# A nanobody against a Brachionus potassium channel tetramerisation-type BTB domain-containing protein

Target sequence: MDAIEINVGGCIFTTSLNSLTKYNDSVFCKMVNGTHPIGKDKNNLPFIDRSPILFEYILQYLRTDQLDLHKLTNDQTVSLYKALLNEARFYNLKTMIFFLENKIRN

Starting nanobody, numbered sequentially along the chain: EVQLVESGGGLVQPGGSLRLSCTASGMDSPFKIMGWYRQAPGNQRELAATISTLGTTRYADSVKGRFTISRDKNTVYLQMNSLKPEDTAVYYCHLWFLDEDMRRHAYWGQGTQVTVSS

Co-folded model of the target and the binder:
Amino acid sequence: MDAIEINVGGCIFTTSLNSLTKYNDSVFCKMVNGTHPIGKDKNNLPFIDRSPILFEYILQYLRTDQLDLHKLTNDQTVSLYKALLNEARFYNLKTMIFFLENKIRN
Amino acid sequence: EVQLVESGGGLVQPGGSLRLSCTASGMDSPFKIMGWYRQAPGNQRELAATISTLGTTRYADSVKGRFTISRDKNTVYLQMNSLKPEDTAVYYCHLWFLDEDMRRHAYWGQGTQVTVSS
Repeated sequence: MDAIEINVGGCIFTTSLNSLTKYNDSVFCKMVNGTHPIGKDKNNLPFIDRSPILFEYILQYLRTDQLDLHKLTNDQTVSLYKALLNEARFYNLKTMIFFLENKIRN
Repeated sequence: EVQLVESGGGLVQPGGSLRLSCTASGMDSPFKIMGWYRQAPGNQRELAATISTLGTTRYADSVKGRFTISRDKNTVYLQMNSLKPEDTAVYYCHLWFLDEDMRRHAYWGQGTQVTVSS
């Protein structure tokens, strides 16, 4: 088990390499194997210029294949799903895109 | 208008404790990260601790085990125990949140001096 640090929007996240690379077509897998350039911050950590708040949900999905959205109103939930769909598309998380599209459609 | 009201700093002896607080007003979002960054003279501002609405905490390595961050609605608290002279700094409350359109907003507090000295 190897831990990896990644800077998303100024917040440092620590997670396992296995969790981050769970889906082989993702931006994360390409970042790890060096086939897709991702910038570095001033401390030489991989840097992704995206929302750290939304990235917490991305990591939850990568770790569990689920999203726990307790305590949100219907409007907040829809807004979150739409924002996460944009993030999932950016990260190329195909199963998450399908999941979110189904939630938004319904 | 968004405002950050900070309190709790001061002078304390090494080994002592302080509790900082910061209350955000003028917004109500379940999508936020709040916490504290600190800046000692001559140094860059660095993370001390943050907490998200989901309860995820982050600490600088230099404060782990000694500082505890917690949240109650729009107020965050930083309990600082076993203080060392190297903890001397101005501590700035920091707030990131997403509005109803999911646009990011960020605010800094005015800063609270913490001095750890014999």

All the structures and binding outcomes that follow were predicted by computer, and none was measured.

## CDR3 and CDR1 around the target's Ile53 and Leu80

The first round made F97G in the nanobody's CDR3, and the result was a predicted loss. Phe97 had only grazed the target's Ile53, and glycine did the same, so the contacts did not explain the drop. The ring may have supported the loop's shape, which a flexible glycine would do less well.

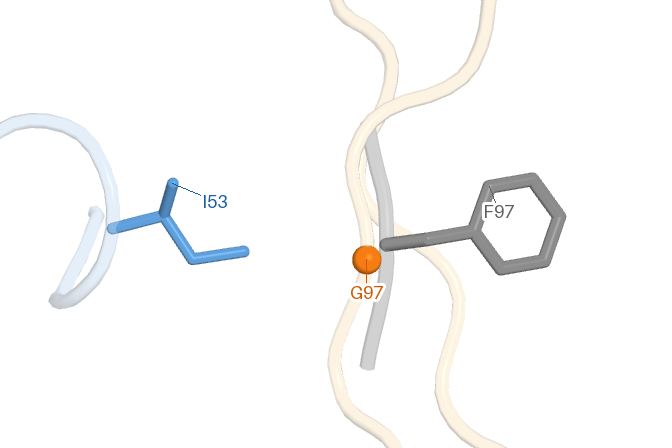
F97G beside the target's Ile53, with the old side chain in gray, the new one in orange and target residues in blue. These views use one predicted model apiece and draw its polar contacts as dashes; only those that persist from model to model count as bonds in the text.

Round 2 returned to the starting design and moved one position along with L98G, which was computed to be strongly unfavorable. The binder's Leu98 had rested against Ile53 and Leu54, adjacent hydrophobic residues on a target helix. With glycine there, the nanobody could no longer be placed reliably on the target. Removing the side chain presumably gave up an important piece of buried nonpolar surface.

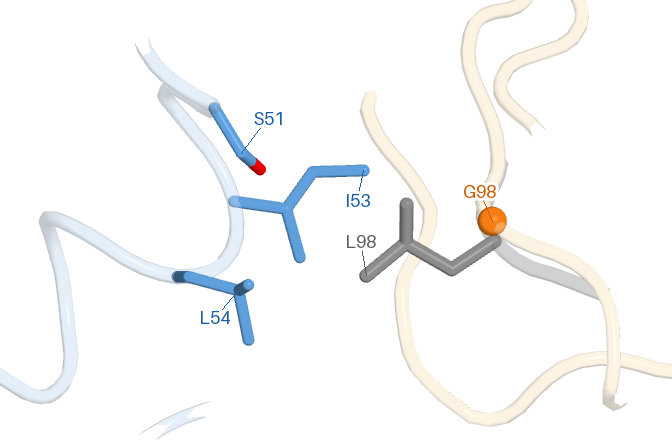
L98G, laid onto the earlier design's pose, with the target's Ser51, Ile53 and Leu54.

L98F, in round 3, brought a large predicted loss. Leucine's contact with the target's Ile53 and Leu54 gave way to an uncertain binding mode. Phenylalanine is amply hydrophobic, so the likely difficulty was shape: a broad, rigid ring may not fit where a branched aliphatic tip did.

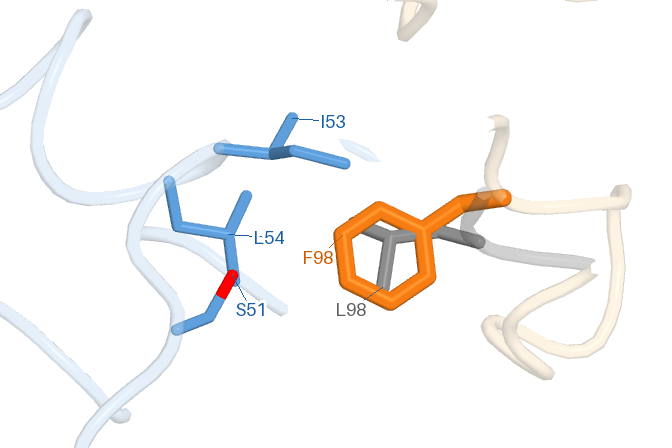
L98F with the target's Ser51, Ile53 and Leu54.

Round 4 changed CDR1 with F31H and was predicted to be highly deleterious. The binder's Phe31 had lain against the target's Leu72, in a loop, and Leu80, in a helix. The histidine variant had no dependable pose. Histidine keeps a flat ring, but a smaller and more polar one, and leucine side chains offer its nitrogens no hydrogen-bond partner.

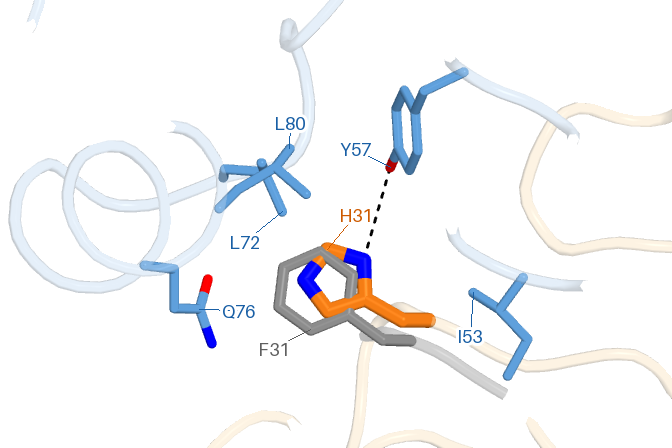
F31H among the target's Ile53, Tyr57, Leu72, Gln76 and Leu80.

In round 5, L98K was computed to be very unfavorable. Once more the contact with the target's Ile53 and Leu54 was replaced by no convincing arrangement of the two proteins. Lysine has a nonpolar stem, but it ends in a charge that would probably be costly to bury against these residues.

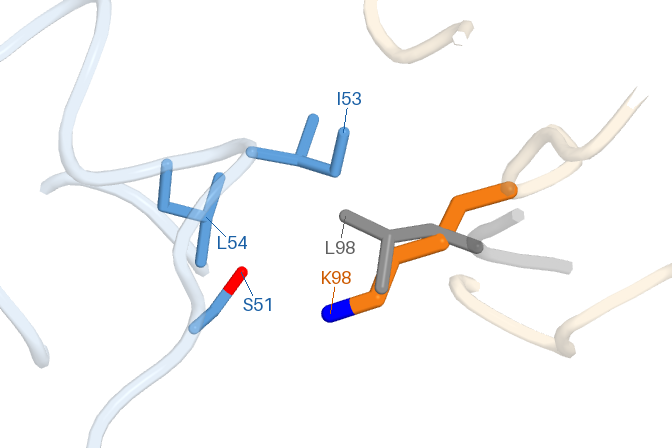
L98K with the target's Ser51, Ile53 and Leu54.

A large predicted loss followed F31I in round 6. Where phenylalanine had spanned the target's Leu72 and Leu80, isoleucine left the complex without a well-defined geometry. Taken with the histidine result, this suggested that the site needed both nonpolar character and reach. Isoleucine is shorter and carries its bulk close to the backbone.

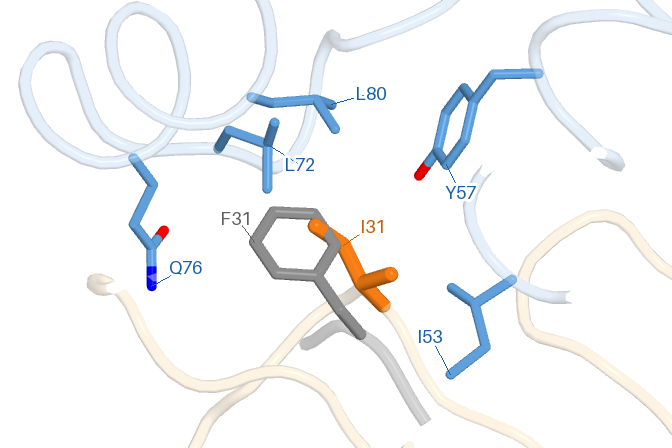
F31I among the target's Ile53, Tyr57, Leu72, Gln76 and Leu80.

## CDR2 at Glu56 and CDR3 near Pro52

Round 7 introduced S52D in CDR2, a mutation predicted to be strongly deleterious. The binder's Ser52 had donated a hydrogen bond to the target's Glu56, and the aspartate variant could not be docked with any certainty. Aspartate normally cannot donate that bond, and it would set one negative charge beside another, so repulsion was a plausible cause.

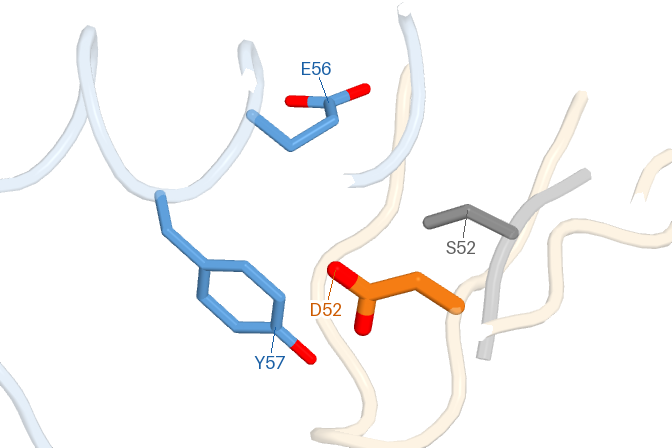
S52D near the target's Glu56 and Tyr57.

Round 8 made R104T in CDR3 and produced a large predicted gain. The binder's Arg104 had only brushed the target's Gly9 and Pro52, whereas threonine formed a hydrogen bond to its Ser51. Elsewhere, the binder's Pro30 lost contact with the target's Gln76. The new bond may have helped, but so may the removal of a long, charged side chain that had no evident partner. This variant became the running best.

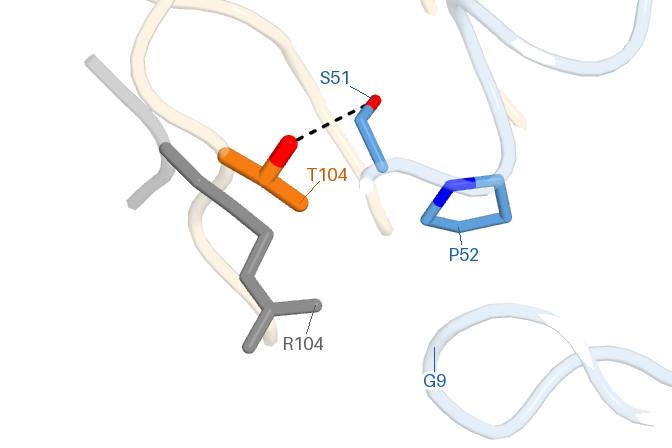
R104T beside the target's Gly9, Ser51 and Pro52.

L54Y, in the binder's CDR2, was computed to be unfavorable in round 9. Leucine had packed against the target's Glu56, Tyr57 and His70. Tyrosine kept Tyr57 and His70 and made hydrogen bonds to Gln60 and the backbone of Asp68. The binder's Ile33 also gained contact with the target's Cys11, and its framework Tyr37 bonded to the backbone of Gly10.

However, position 54 no longer packed on the target's Glu56, and the binder's Thr56 lost its hydrogen bond to that glutamate. The larger ring seemed to have shifted the nanobody, trading its hold on Glu56 for contacts of less value.

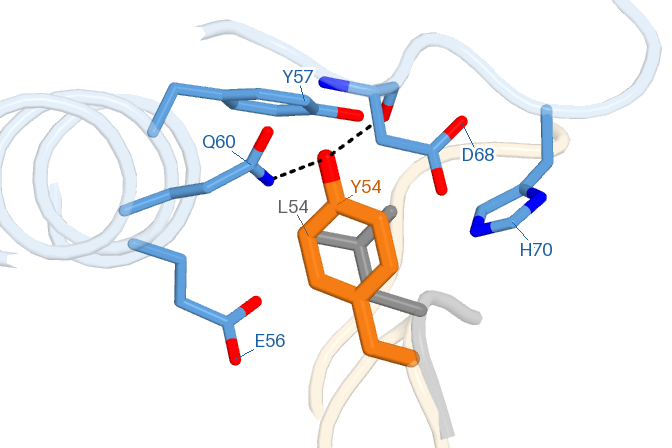
L54Y with the target's Glu56, Tyr57, Gln60, Asp68 and His70.

Round 10 put W96L into CDR3 of the running best, and it was predicted to be beneficial. Tryptophan had spread across the target's Gly10, Cys11, Pro52 and Ile53, while leucine touched only Pro52 and Ile53. The binder's Pro30 regained the target's Gln76, and Thr104 lost its bond to the target's Ser51, which suggested that this bond was dispensable. A smaller hydrophobic residue may have let the nanobody settle more comfortably against the helix. W96L was carried forward with R104T.

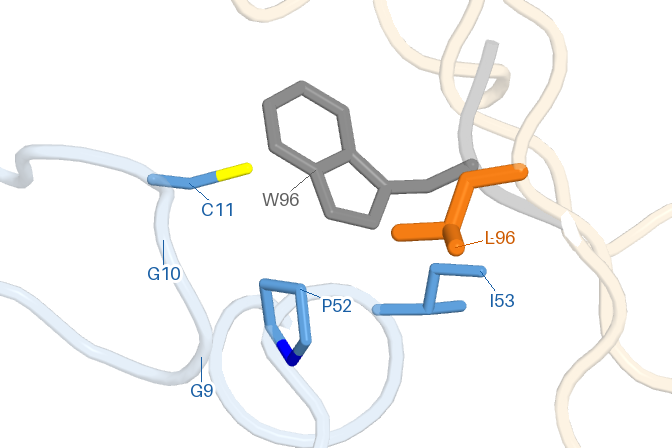
W96L with the target's Gly9, Gly10, Cys11, Pro52 and Ile53.

## Across the CDR loops

Round 11 combined P30S and I33V in CDR1 with L98I in CDR3, for a large predicted loss. Pro30 had contacted the target's Leu72 and Gln76, Ile33 its Pro52 and Ile53, and Leu98 its Ile53 and Leu54. The triple variant had no trustworthy pose. Each mutation trimmed or reshaped a nonpolar contact, and this round alone could not apportion the blame.

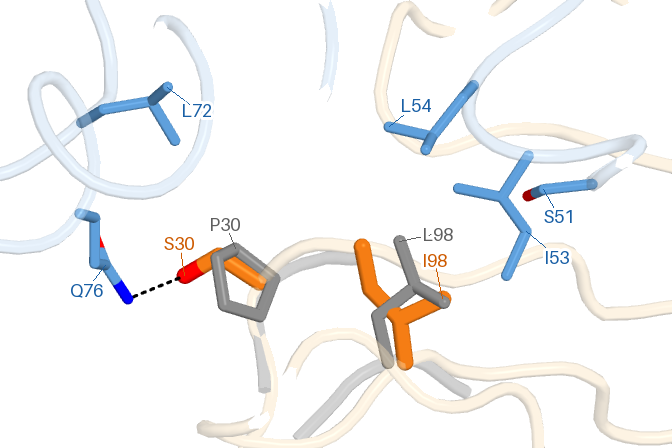
L98I and P30S with the target's Ser51, Ile53, Leu54, Leu72 and Gln76.

In round 12, S52A in CDR2 together with T104Q and A106S in CDR3 was computed to be favorable. Alanine gave up the serine's hydrogen bond and only skimmed the target's Glu56. Gln104 lightly touched the target's Ser51 and Pro52, where threonine had by then no steady contact, and position 106 had no lasting contact before or after.

The more telling changes were nearby in CDR2. The backbones of the binder's Thr53 and Leu54 now hydrogen-bonded to the target's Glu56, and Thr53 packed against its Tyr57. Meanwhile the binder's Arg58 left the target's Phe13 and its bond to the Ile12 backbone. Alanine may have let the loop close around the glutamate, but no mutation was tested alone, so the credit belonged to the group. All three entered the running best.

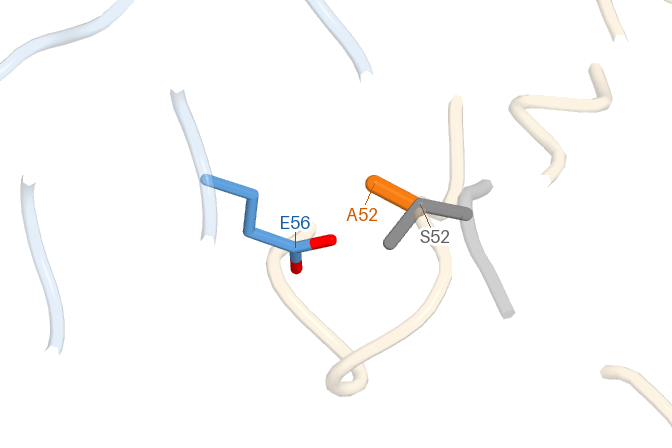
S52A beside the target's Glu56.

Round 13 made F31L in CDR1, with a predicted loss. In the running best, Phe31 contacted the target's Tyr57, Leu72 and Leu80. Leucine held on to Tyr57 and Leu80 but no longer reached Leu72. This was milder than histidine or isoleucine had been, though those were tested in the starting design. All three results fitted a site best filled by a large, nonpolar ring.

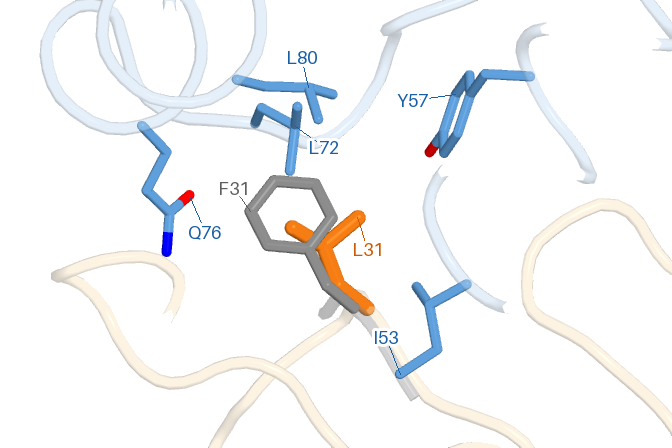
F31L among the target's Ile53, Tyr57, Leu72, Gln76 and Leu80.

## Along the target's Ile53 to Gln60 helix

L54W in CDR2 was predicted to be strongly deleterious in round 14. The binder's Leu54 had packed against the target's Glu56, Tyr57 and Gln60 while bonding to Glu56 through its backbone. Tryptophan kept the packing on Glu56 and Tyr57 and exchanged Gln60 for His70, but the backbone bond disappeared. So did those from the binder's Thr53 and Gly55 to Glu56, along with Thr53's contact with Tyr57. As with tyrosine, a bulky aromatic residue appeared to pry CDR2 away from its hydrogen bonds to the glutamate.

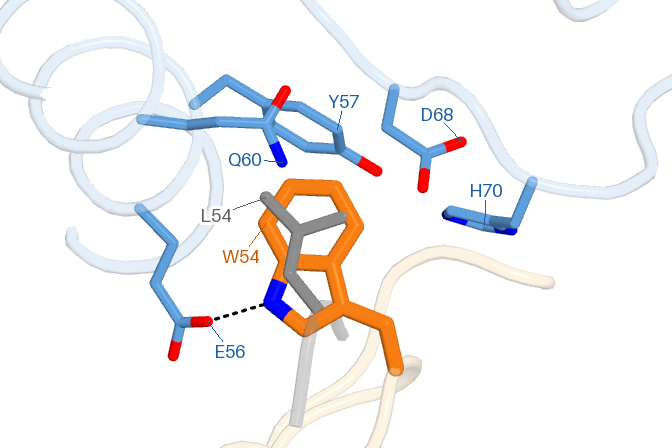
L54W with the target's Glu56, Tyr57, Gln60, Asp68 and His70.

Round 15 tested L98I by itself, and the outcome was a large predicted loss. Isoleucine still touched the target's Ile53 and Leu54, but the binder's Leu96 lost the target's Pro52 and its Thr53 lost Tyr57. Moving the branch closer to the backbone may have altered how the whole nanobody sat. This mutation could therefore have accounted for much of the loss in round 11, though the background differed.

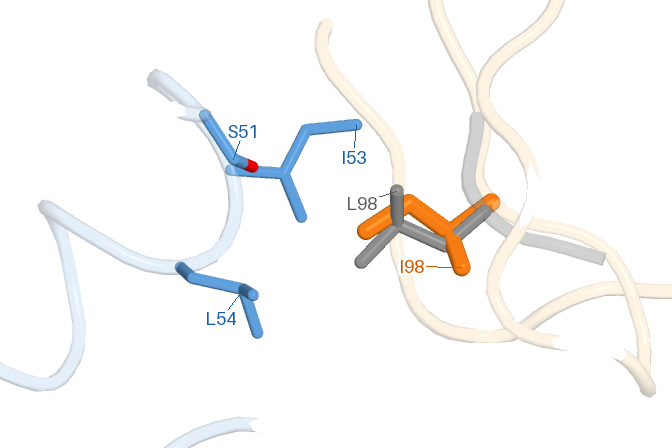
L98I with the target's Ser51, Ile53 and Leu54.

In round 16, T56V in CDR2 was computed to be unfavorable. The binder's Thr56 had packed against the target's Glu56 and bonded to it through both side chain and backbone, whereas valine made only glancing contact. The Gly55 bond to Glu56 and the Thr53 contact with Tyr57 also went, and the binder's Arg58 swapped a bond to the target's Thr14 for one to the Ile12 backbone. Valine is nearly threonine's shape with a methyl in place of the hydroxyl, which pointed to that hydroxyl as a support for the loop's arrangement.

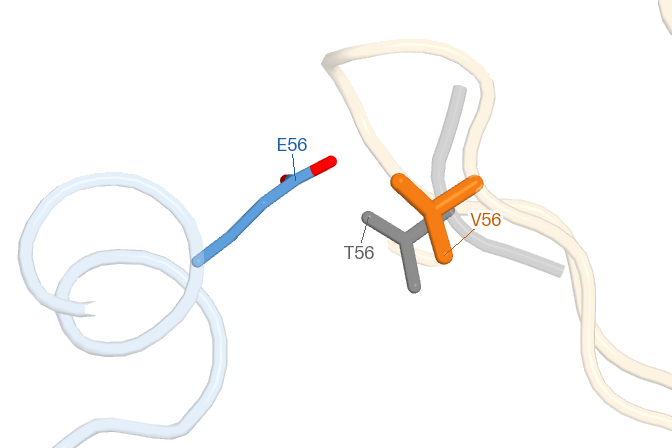
T56V beside the target's Glu56.

G55K, in round 17, was predicted to be neutral, and the running best stayed as it was. The binder's Gly55 had made a backbone hydrogen bond to the target's Glu56. Lysine scarcely touched that residue and formed no salt bridge with it. The neighboring bonds survived, which may explain why the change was tolerated.

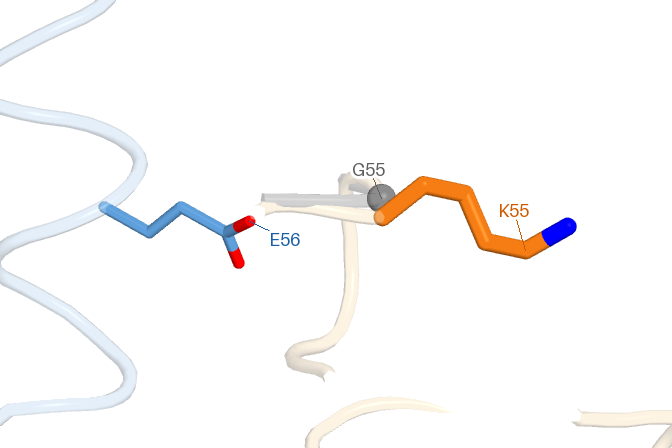
G55K beside the target's Glu56.

Round 18 combined T53H in CDR2 with M102E and Q104V in CDR3, and was computed to be highly unfavorable. Thr53 had engaged the target's Glu56 and Tyr57, Met102 had lain along its Ser79, Leu80 and Ala83, and Gln104 had grazed its Ser51 and Pro52. No reliable pose remained. A glutamate on that largely nonpolar helix face was a reasonable suspect, as was histidine crowding CDR2, but the effects could not be separated.

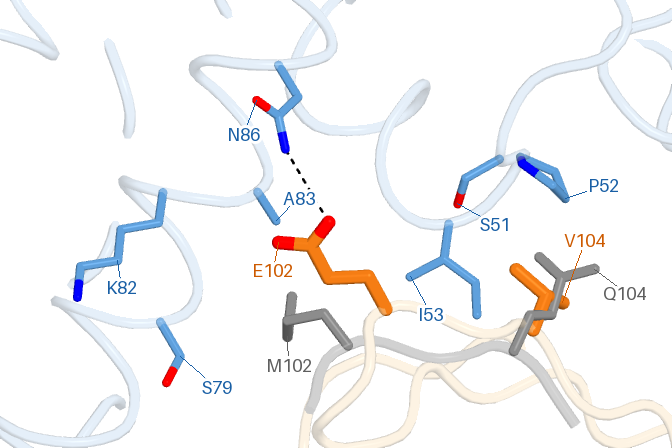
M102E and Q104V with the target's Ser51, Pro52, Ile53, Ser79, Lys82, Ala83 and Asn86.

## What the target wants from a binder

The best design overall came from round 12 and carried S52A, W96L, R104Q and A106S. It showed a large predicted gain over the start, with a confidently modelled interface.

Final sequence: EVQLVESGGGLVQPGGSLRLSCTASGMDSPFKIMGWYRQAPGNQRELAATIATLGTTRYADSVKGRFTISRDKNTVYLQMNSLKPEDTAVYYCHLLFLDEDMRQHSYWGQGTQVTVSS

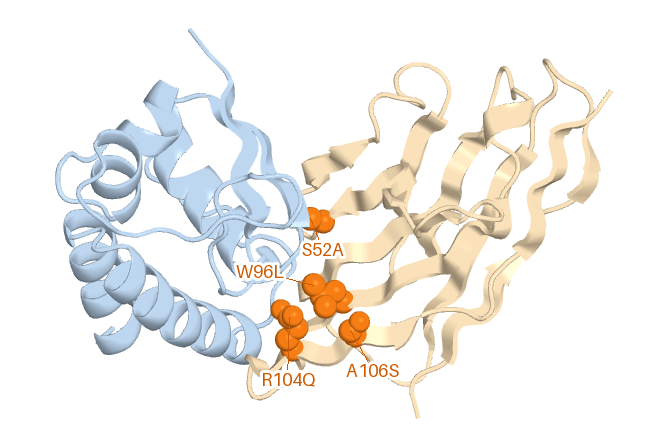
The whole final complex, with the target in pale blue, the binder in pale orange and side chains that differ from the start as orange spheres.

The predictions favor closely fitted hydrophobic side chains over the target's helices. Binder position 98 wants leucine against Ile53 and Leu54, and position 31 wants phenylalanine across Tyr57, Leu72 and Leu80. At position 96, beside Pro52 and Ile53, leucine is preferred to tryptophan. The binder's Pro30, Ile33 and Met102 extend this nonpolar surface, although they were changed only in combinations.

The favored polar anchor is the target's Glu56, held by the backbone of binder residues 53 to 56 and the Thr56 hydroxyl. That arrangement goes with leucine at 54 and a small, uncharged residue at 52, while position 55 tolerates lysine. In the final model the binder's Arg58 also reaches the target's strands, forming a salt bridge with Glu5, packing on Ile12 and bonding to Thr14, but it was never mutated. Position 104 does better with an uncharged polar residue than with arginine.

The predictions argue against aspartate at binder position 52, large aromatics at 54, glycine at 97, smaller or more polar residues at 31, and changes to the size, charge or branching of Leu98. They favor preserving the fit of the loops over adding contacts with larger side chains.